# Shaping a nanobody against an excisionase

An arginine stands out on one helix of this target, an excisionase from Arthrobacter sp. H-02-3, offering a charged tip for hydrogen bonds and a long stem to pack against. The binder is a 125-residue nanobody.

Target sequence: MVNDLLAPTELGARLGKSQAALAQWRYLGVGPKFIKLGRNIRYRASDVEAWLDRQTMQRTGDTADGAS

Starting nanobody: QVQLVESGGGSVQAGGSLRLSCAASGSTLRILVMGWFRQAPGKEREGVAALRTLTGRTYYADSVKGRFTVSLDNAKNTVYLQMNSLKPEDTALYYCAARYTGYRGFYRPEEYDYWGQGTQVTVSA

The predicted pose of the binder on its target:
Amino acid sequence: MVNDLLAPTELGARLGKSQAALAQWRYLGVGPKFIKLGRNIRYRASDVEAWLDRQTMQRTGDTADGAS
Amino acid sequence: QVQLVESGGGSVQAGGSLRLSCAASGSTLRILVMGWFRQAPGKEREGVAALRTLTGRTYYADSVKGRFTVSLDNAKNTVYLQMNSLKPEDTALYYCAARYTGYRGFYRPEEYDYWGQGTQVTVSA
Repeated sequence: MVNDLLAPTELGARLGKSQAALAQWRYLGVGPKFIKLGRNIRYRASDVEAWLDRQTMQRTGDTADGAS
Repeated sequence: QVQLVESGGGSVQAGGSLRLSCAASGSTLRILVMGWFRQAPGKEREGVAALRTLTGRTYYADSVKGRFTVSLDNAKNTVYLQMNSLKPEDTALYYCAARYTGYRGFYRPEEYDYWGQGTQVTVSA
């Protein structure tokens, strides 16, 4: 079952990113949107998905053709 | 490293149903998209269905919409393809595929990092 909210440890495991890398992304404002629940950080799965959608065209040599 | 093993293929008469399974093992937490592809003799491999693992959102080729359903059992690291109302045109070798990167082009085989060996589905008239 897909979890609506991901802890930073869970997101790191899914993306292959260290906790330090995720923290740096939050500081720089370049990663997925996140929610502060007091001192805890959480990510909505839909926000991570939206962020991943924006990243899909960023690799060198990528084509613009995403049809079919 | 990810290993994908398909099963559940076989022969069935038109109108019948089959359920394919794709068991994933290895570094499965990083899999972002699971896809099903098929290849009939003399034709190019084509995308059939895909599932985004973060949200469970699914996508289907027009030729199978309403007949096929893809689902994920996270506890078993297994993706299923339920195929109903099968037609002779569905005869093909069916492949499971997985990718760590990219989030578009679900039906483009070159976007997938890992592939199973395939399972044969044969639908007789």

All structures and changes in binding described here come from computation, and none has been checked by experiment. Numbering is sequential along each chain, not an antibody scheme.

Initially, the binder's CDR1 loop lies against that arginine, Arg14, and the target's Ala13 and Gly16. CDR2 reaches the target's Arg14, Ala45, Val48, Glu49 and Asp53, while CDR3 meets its Glu49, Leu52, Thr56 and Asp65. Each design makes substitutions in the parent, the best binder so far, and is compared with it.

## Tyr103Ile + Glu110Arg + Asp113Arg

Problem: Is binding preserved with Tyr103Ile + Glu110Arg + Asp113Arg?

Solution: Preserved and improved, the prediction says, so this becomes the parent. In CDR3, Tyr103 lay against the target's Glu49 and Leu52, whereas Ile103 only grazes its Asp53. The binder repositions, gaining a backbone hydrogen bond from Ile31 to target Arg14 and a salt bridge from Arg104 to target Asp62. Neither new arginine makes a lasting contact, though their charge may suit the acidic patch.

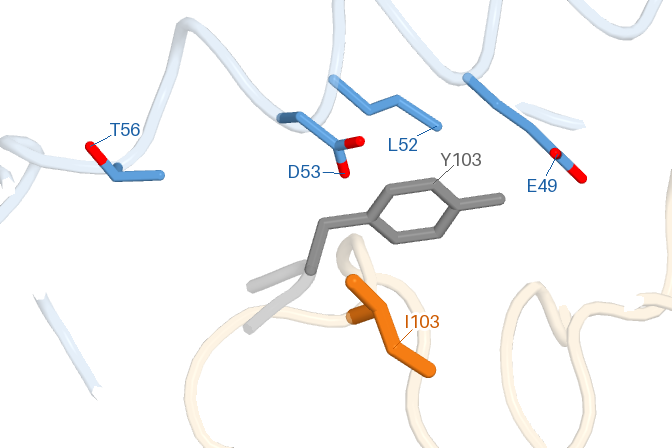
Tyr103Ile beside target Glu49, Leu52, Asp53 and Thr56, with the old side chain gray, the new one orange and target residues blue. The close-ups each come from a single predicted structure, whose polar contacts are dashed; the description keeps to bonds found in a majority of the models.

## Arg30Thr + Tyr100Arg + Glu111Ile

Problem: Could Arg30Thr + Tyr100Arg + Glu111Ile weaken the interaction?

Solution: Yes, it is predicted to. CDR1 position 30 trades the target's Gly16 for its Arg14, while CDR3 positions 100 and 111 still lack steady contacts. The binder shifts and loses the Ile31 bond and Arg104 salt bridge it had just gained, which may explain the decline.

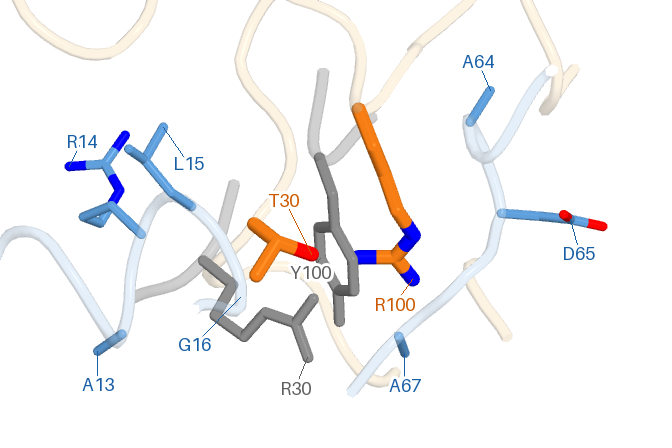
Arg30Thr and Tyr100Arg with target Ala13, Arg14, Leu15 and Gly16.

## Gly105Trp + Phe106Tyr

Problem: How does Gly105Trp + Phe106Tyr rate as a modification?

Solution: Harmful to predicted binding. Trp105 gives CDR3 new packing against the target's Thr56 and Thr63, and position 106 remains unengaged. However, Arg104 loses its salt bridge to target Asp62. Replacing a flexible glycine with a bulky ring may cost more than the packing returns.

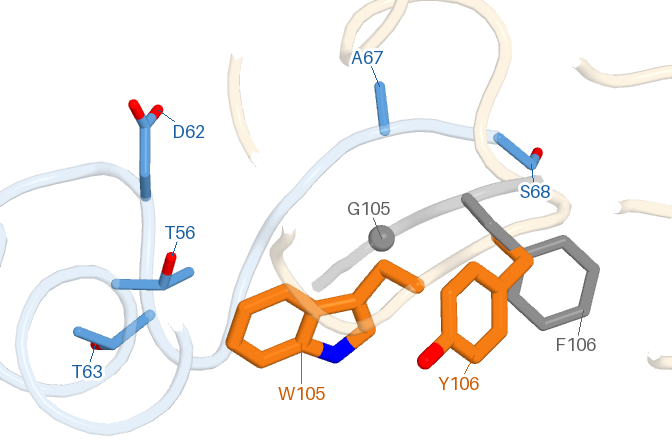
Gly105Trp and Phe106Tyr with target Thr56, Asp62 and Thr63.

## Thr55Tyr + Arg104Thr + Tyr107Ile

Problem: Does Thr55Tyr + Arg104Thr + Tyr107Ile push affinity up or down?

Solution: Far down in the prediction, with no reliable binding arrangement. CDR2's small Thr55 nestled against the target's Ala45 and Ser46 and hydrogen-bonded to its Glu49, where a tyrosine may not fit. Thr104 cannot reproduce the salt bridge to target Asp62, and Tyr107 had no steady contact.

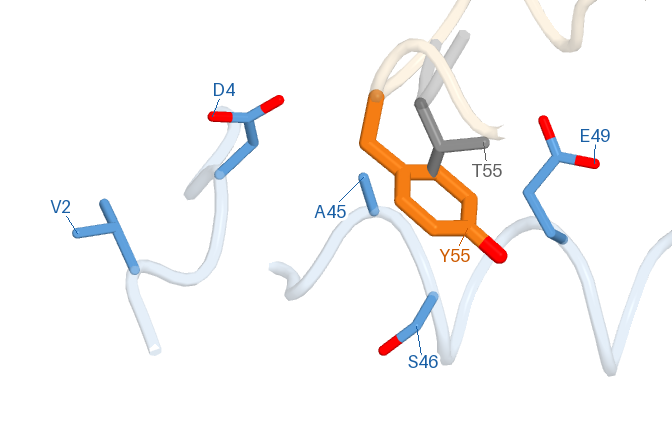
Thr55Tyr with target Ala45, Ser46 and Glu49.

## Arg52Ser + Thr101Gly + Glu111Ile

Problem: Does Arg52Ser + Thr101Gly + Glu111Ile lose or gain affinity?

Solution: It gains predicted affinity and becomes the parent. CDR2's Arg52 formed salt bridges with the target's Glu49 and Asp53; Ser52 simply hydrogen-bonds to Glu49. Gly101 brushes target Leu52, and Ile111 stays unengaged. Smaller side chains may let the binder reseat: Leu32 now packs against target Arg14 and Ile103 against target Glu49, although Thr55 loses its hydrogen bonds.

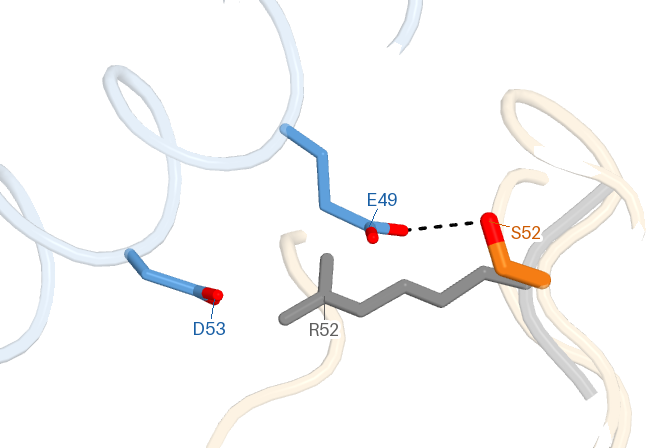
Arg52Ser with target Glu49 and Asp53.

## Tyr59Lys + Ile103Arg + Arg104His

Problem: Can Tyr59Lys + Ile103Arg + Arg104His be regarded as beneficial?

Solution: No, it is predicted to be very detrimental. Arg103 adds a salt bridge to the target's Glu49, but His104 stops packing against its Asp53, and CDR2 position 59 loses a light touch on Glu49. An exposed salt bridge competes with water and may offer little compensation.

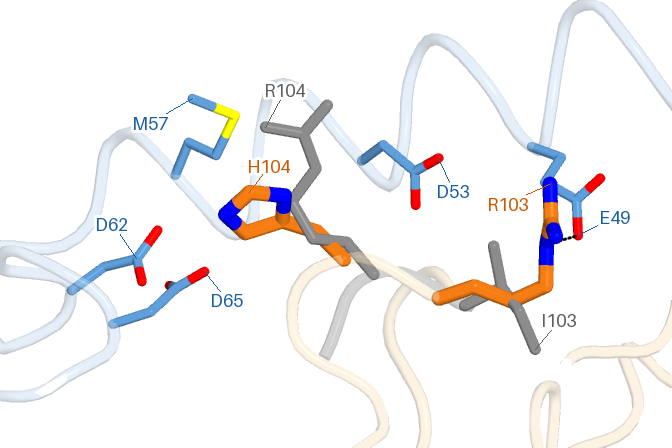
Arg104His and Ile103Arg with target Glu49, Asp53 and Met57.

## Arg30Gly + Ile103Arg + Phe106Trp

Problem: Does binding survive Arg30Gly + Ile103Arg + Phe106Trp?

Solution: Predicted binding is greatly reduced. Gly30 gives up the target's Leu15 and Gly16, and the binder's Leu29, Ile31 and Leu32 all lose their hold on target Arg14. Glycine may make CDR1 too loose. Arg103 adds a hydrogen bond to target Ser68, while Trp106 finds no steady partner.

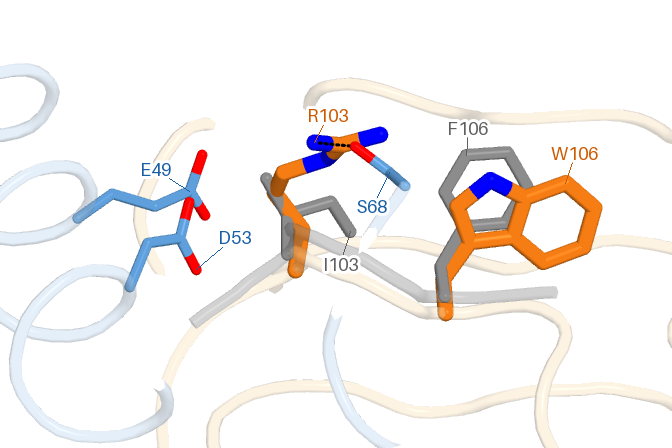
Ile103Arg and Phe106Trp with target Glu49, Asp53 and Ser68.

## Arg30Glu + Thr53Trp + Arg99Leu

Problem: Might Arg30Glu + Thr53Trp + Arg99Leu weaken binding?

Solution: Yes, severely, in a prediction that cannot place the binder with confidence. CDR2's Thr53 hydrogen-bonded to the target's Arg14, and tryptophan may crowd that spot. The design also reverses the charge beside target Leu15 and removes CDR3's Arg99, which grazed target Thr56.

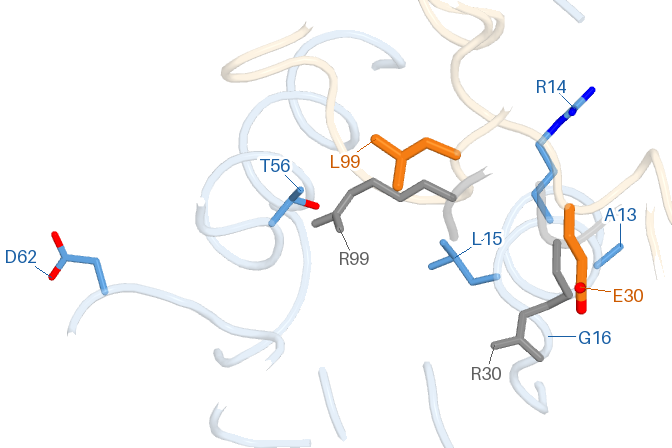
Arg30Glu and Arg99Leu with target Arg14, Leu15, Gly16 and Thr56.

## Leu32Tyr + Ser52Ala + Arg110Lys

Problem: How should Leu32Tyr + Ser52Ala + Arg110Lys be rated?

Solution: Very harmful to computed binding. CDR1's Leu32 packed against the target's Arg14; Tyr32 instead bonds to that residue's backbone and packs against target Leu15 and Leu52. Ala52 lacks the hydroxyl that bonded to target Glu49, and Leu54 and Ile103 also lose their packing there, a plausible cost. Position 110 remains unengaged.

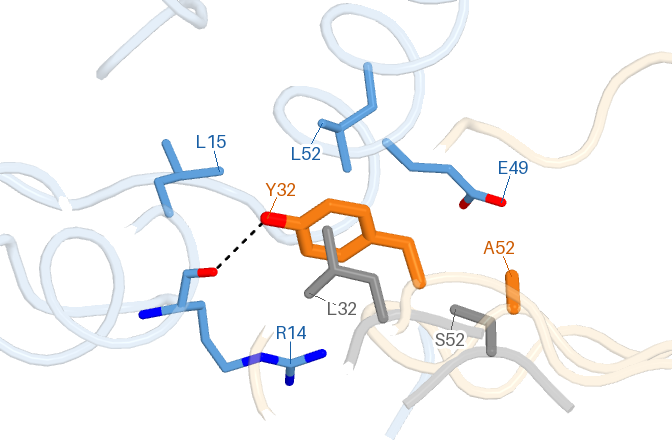
Leu32Tyr and Ser52Ala with target Arg14, Leu15, Glu49 and Leu52.

## Leu29Phe + Ile103Tyr

Problem: Which way does Leu29Phe + Ile103Tyr move affinity?

Solution: Sharply down, as modelled. Phe29 keeps CDR1's backbone bond to the target's Arg14 and adds packing on its Ala13, while Tyr103 retains isoleucine's contacts with target Glu49 and Asp53. Arg30 stops packing against target Leu15, but the contacts hardly explain so large a drop.

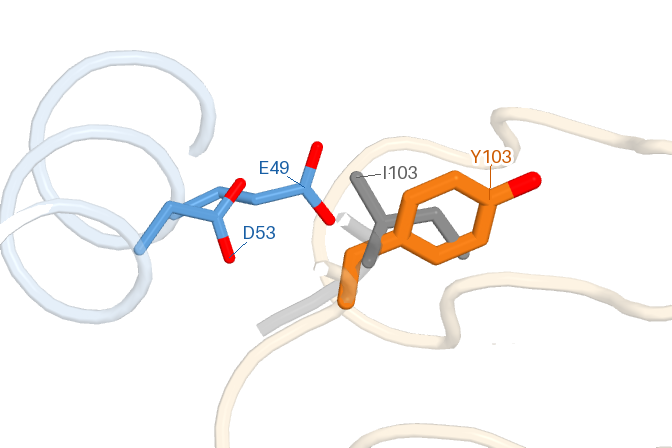
Ile103Tyr with target Glu49 and Asp53.

## Arg30Thr + Phe106Trp

Problem: Is affinity lost or gained with Arg30Thr + Phe106Trp?

Solution: Gained, by prediction, and this becomes the parent. Arg30 packed against the target's Leu15 and bonded to its backbone; Thr30 only skims nearby residues. CDR3's Tyr100 takes over both roles, perhaps because threonine leaves room. Trp106 has no steady contact. Each substitution appeared earlier in a poorer design, so the accompanying changes seem to matter.

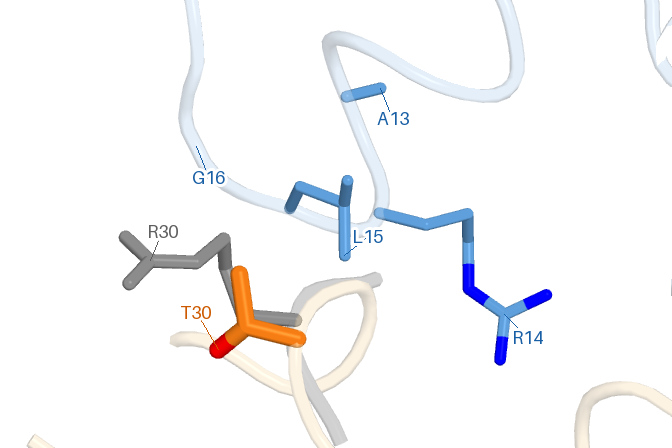
Arg30Thr with target Ala13, Arg14, Leu15 and Gly16.

## Gly101Asp + Ile103Leu + Arg104Ile

Problem: Is Gly101Asp + Ile103Leu + Arg104Ile good for target engagement?

Solution: No, predicted binding falls steeply and no dependable complex emerges. Asp101 puts negative charge near the target's Leu52, on an already acidic helix. The other substitutions reshape the CDR3 residues that held target Glu49, Asp53 and Met57. Any of these could contribute.

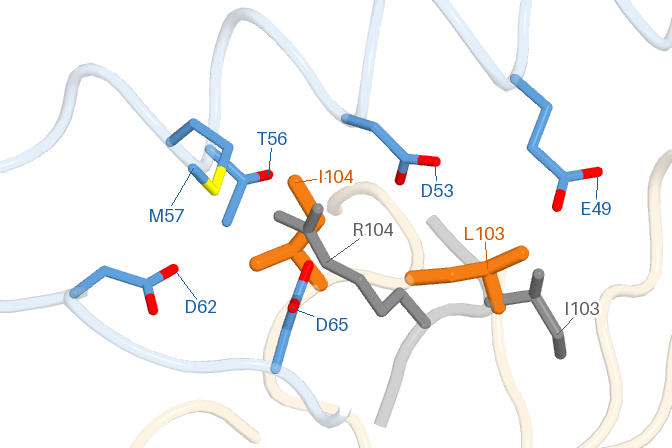
Arg104Ile and Ile103Leu with target Glu49, Asp53 and Met57.

## Leu29Val + Tyr100Asp + Gly102Tyr

Problem: Does Leu29Val + Tyr100Asp + Gly102Tyr preserve binding?

Solution: No, it is much reduced in the model. Tyr102 turns glycine's glancing contacts into packing against the target's Leu52, Asp53 and Thr56. But Asp100 loses target Leu15, and the shorter Val29 packs against target Ala13 instead of Arg14. These losses may outweigh the added surface.

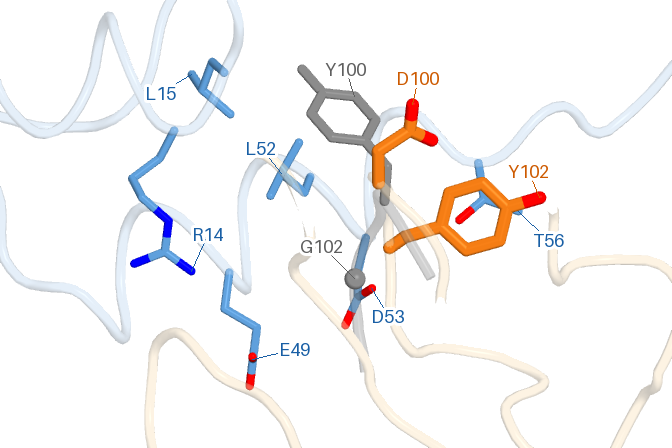
Gly102Tyr and Tyr100Asp with target Leu15, Leu52, Asp53 and Thr56.

## Thr53Asn + Tyr100Pro + Arg104Tyr

Problem: Could Thr53Asn + Tyr100Pro + Arg104Tyr loosen the complex?

Solution: Yes, predicted binding is far weaker. Tyr104 keeps arginine's contacts with the target's Asp53 and Met57, though without the positive charge. Pro100 loses target Leu15, Asn53 bonds to target Arg14 through backbone instead, and Ile31 loses its own bond there. The damage plausibly centres on those two target residues.

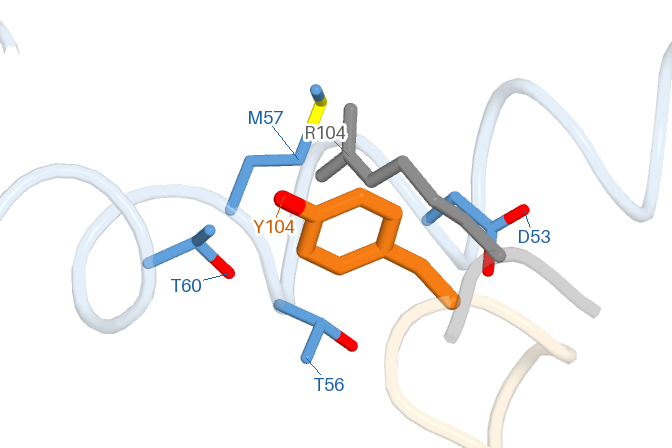
Arg104Tyr with target Asp53, Thr56 and Met57.

## Thr30Phe + Leu54Trp + Tyr100Asp

Problem: What rating does Thr30Phe + Leu54Trp + Tyr100Asp earn?

Solution: Very harmful, according to a prediction that leaves the binder's placement uncertain. CDR2's Leu54 fitted against the target's Val48 and Glu49, where tryptophan may be too large. Phe30 adds bulk near target Arg14, and Asp100 removes the ring that lay against target Leu15.

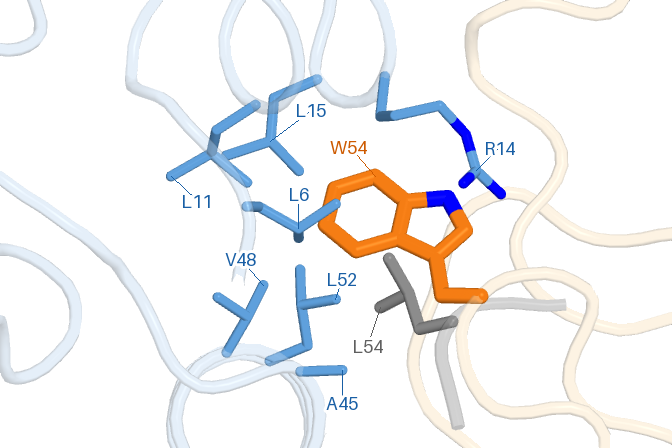
Leu54Trp, laid onto the parent's pose, with target Arg14, Ala45, Val48 and Leu52.

## Leu54Ile + Arg57Asp

Problem: Does Leu54Ile + Arg57Asp raise or lower affinity?

Solution: It greatly lowers predicted affinity. Ile54 still packs against the target's Val48 but swaps its Glu49 for Arg14 and Ala45, so branching may matter. CDR2 position 57 has no steady contact either way, yet its new negative charge could repel the acidic helix from a distance.

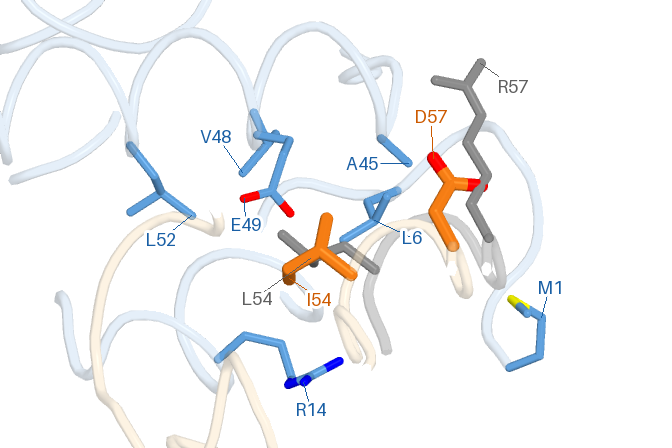
Leu54Ile and Arg57Asp with target Arg14, Ala45, Val48 and Glu49.

## Thr30Trp + Leu54Gln

Problem: Does Thr30Trp + Leu54Gln gain or lose against the parent?

Solution: It loses much predicted affinity, and no convincing arrangement is found. Gln54 offers a polar amide to the target's hydrophobic Val48, probably a poor exchange for leucine. Trp30 puts a large ring where threonine only brushed target Ala13, Arg14 and Gly16.

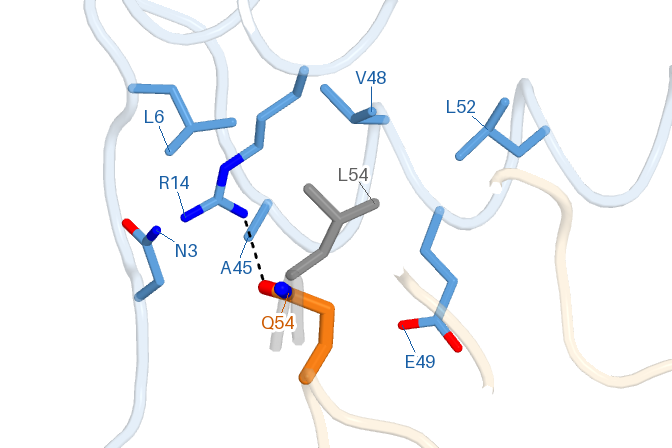
Leu54Gln with target Ala45, Val48, Glu49 and Leu52.

## Leu29Ser + Thr30Ser + Leu54Lys

Problem: Can Leu29Ser + Thr30Ser + Leu54Lys count as helpful?

Solution: No, the computed effect is strongly detrimental, with no trustworthy placement. The serines strip hydrophobic surface from CDR1, including the leucine that lay against the target's Arg14. Lys54 might pair with target Glu49, but would also bring charge against the nonpolar Val48.

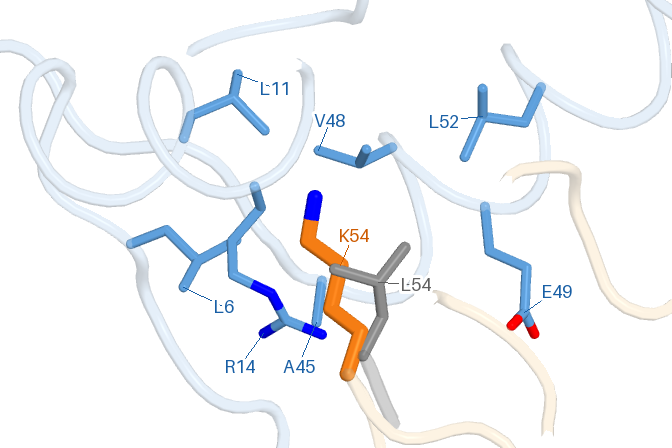
Leu54Lys, laid onto the parent's pose, with target Arg14, Val48 and Glu49.

## Thr30Arg + Ser52Tyr + Ile103Tyr

Problem: Is binding maintained with Thr30Arg + Ser52Tyr + Ile103Tyr?

Solution: No, it is predicted to fall markedly, and the complex is unresolved. The binder's Ser52 and Ile103 both met the target's Glu49, which two tyrosines may crowd. Arg30, tolerated in earlier parents, might compete with Tyr100 for target Leu15.

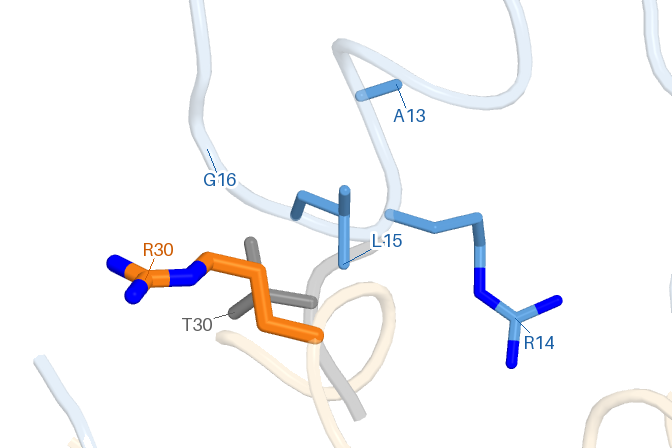
Thr30Arg with target Ala13, Arg14, Leu15 and Gly16.

## What the target wants

The best design comes from Arg30Thr + Phe106Trp and also carries Arg52Ser, Thr101Gly, Tyr103Ile, Glu110Arg, Glu111Ile and Asp113Arg. It is predicted to bind far better than the start, with a confidently modelled interface.

Best design: QVQLVESGGGSVQAGGSLRLSCAASGSTLTILVMGWFRQAPGKEREGVAALSTLTGRTYYADSVKGRFTVSLDNAKNTVYLQMNSLKPEDTALYYCAARYGGIRGWYRPRIYRYWGQGTQVTVSA

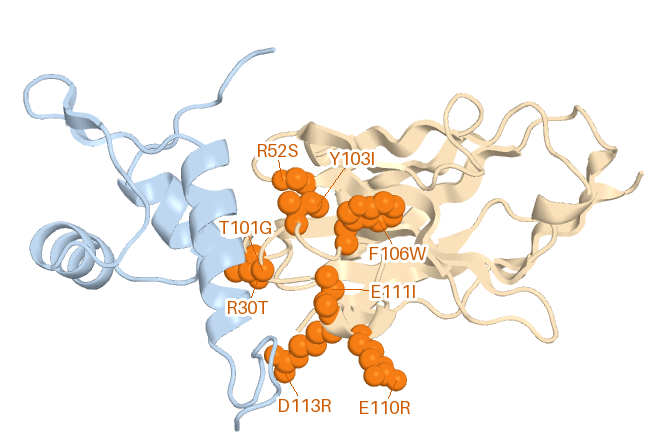
The whole complex, with the target pale blue, the binder pale orange and side chains that differ from the start as orange spheres.

No substitution is tested alone, so these preferences are inferences. Around the target's Arg14, the predictions favor leucines at binder positions 29 and 32, backbone hydrogen bonds from Leu29 and Ile31, and a hydrogen bond from Thr53. At the target's Leu15, they favor the binder's Tyr100 together with a compact threonine at position 30.

Along the acidic helix, they favor a small hydroxyl at binder position 52 and isoleucine at 103 for target Glu49, leucine at 54 for target Val48, and threonine at 55 for target Ala45 and Ser46. The binder's Arg104 lies against target Asp53 and Met57, and its Arg99 bonds to target Thr56. Removing acidic residues from CDR3 also accompanies predicted gains.

The predictions disfavor large rings at binder positions 30 and 52 to 55, new acidic residues in the loops, and replacing Leu54, Tyr100 or Arg104. They favor a close, compact fit over extra bulk or salt bridges added for their own sake.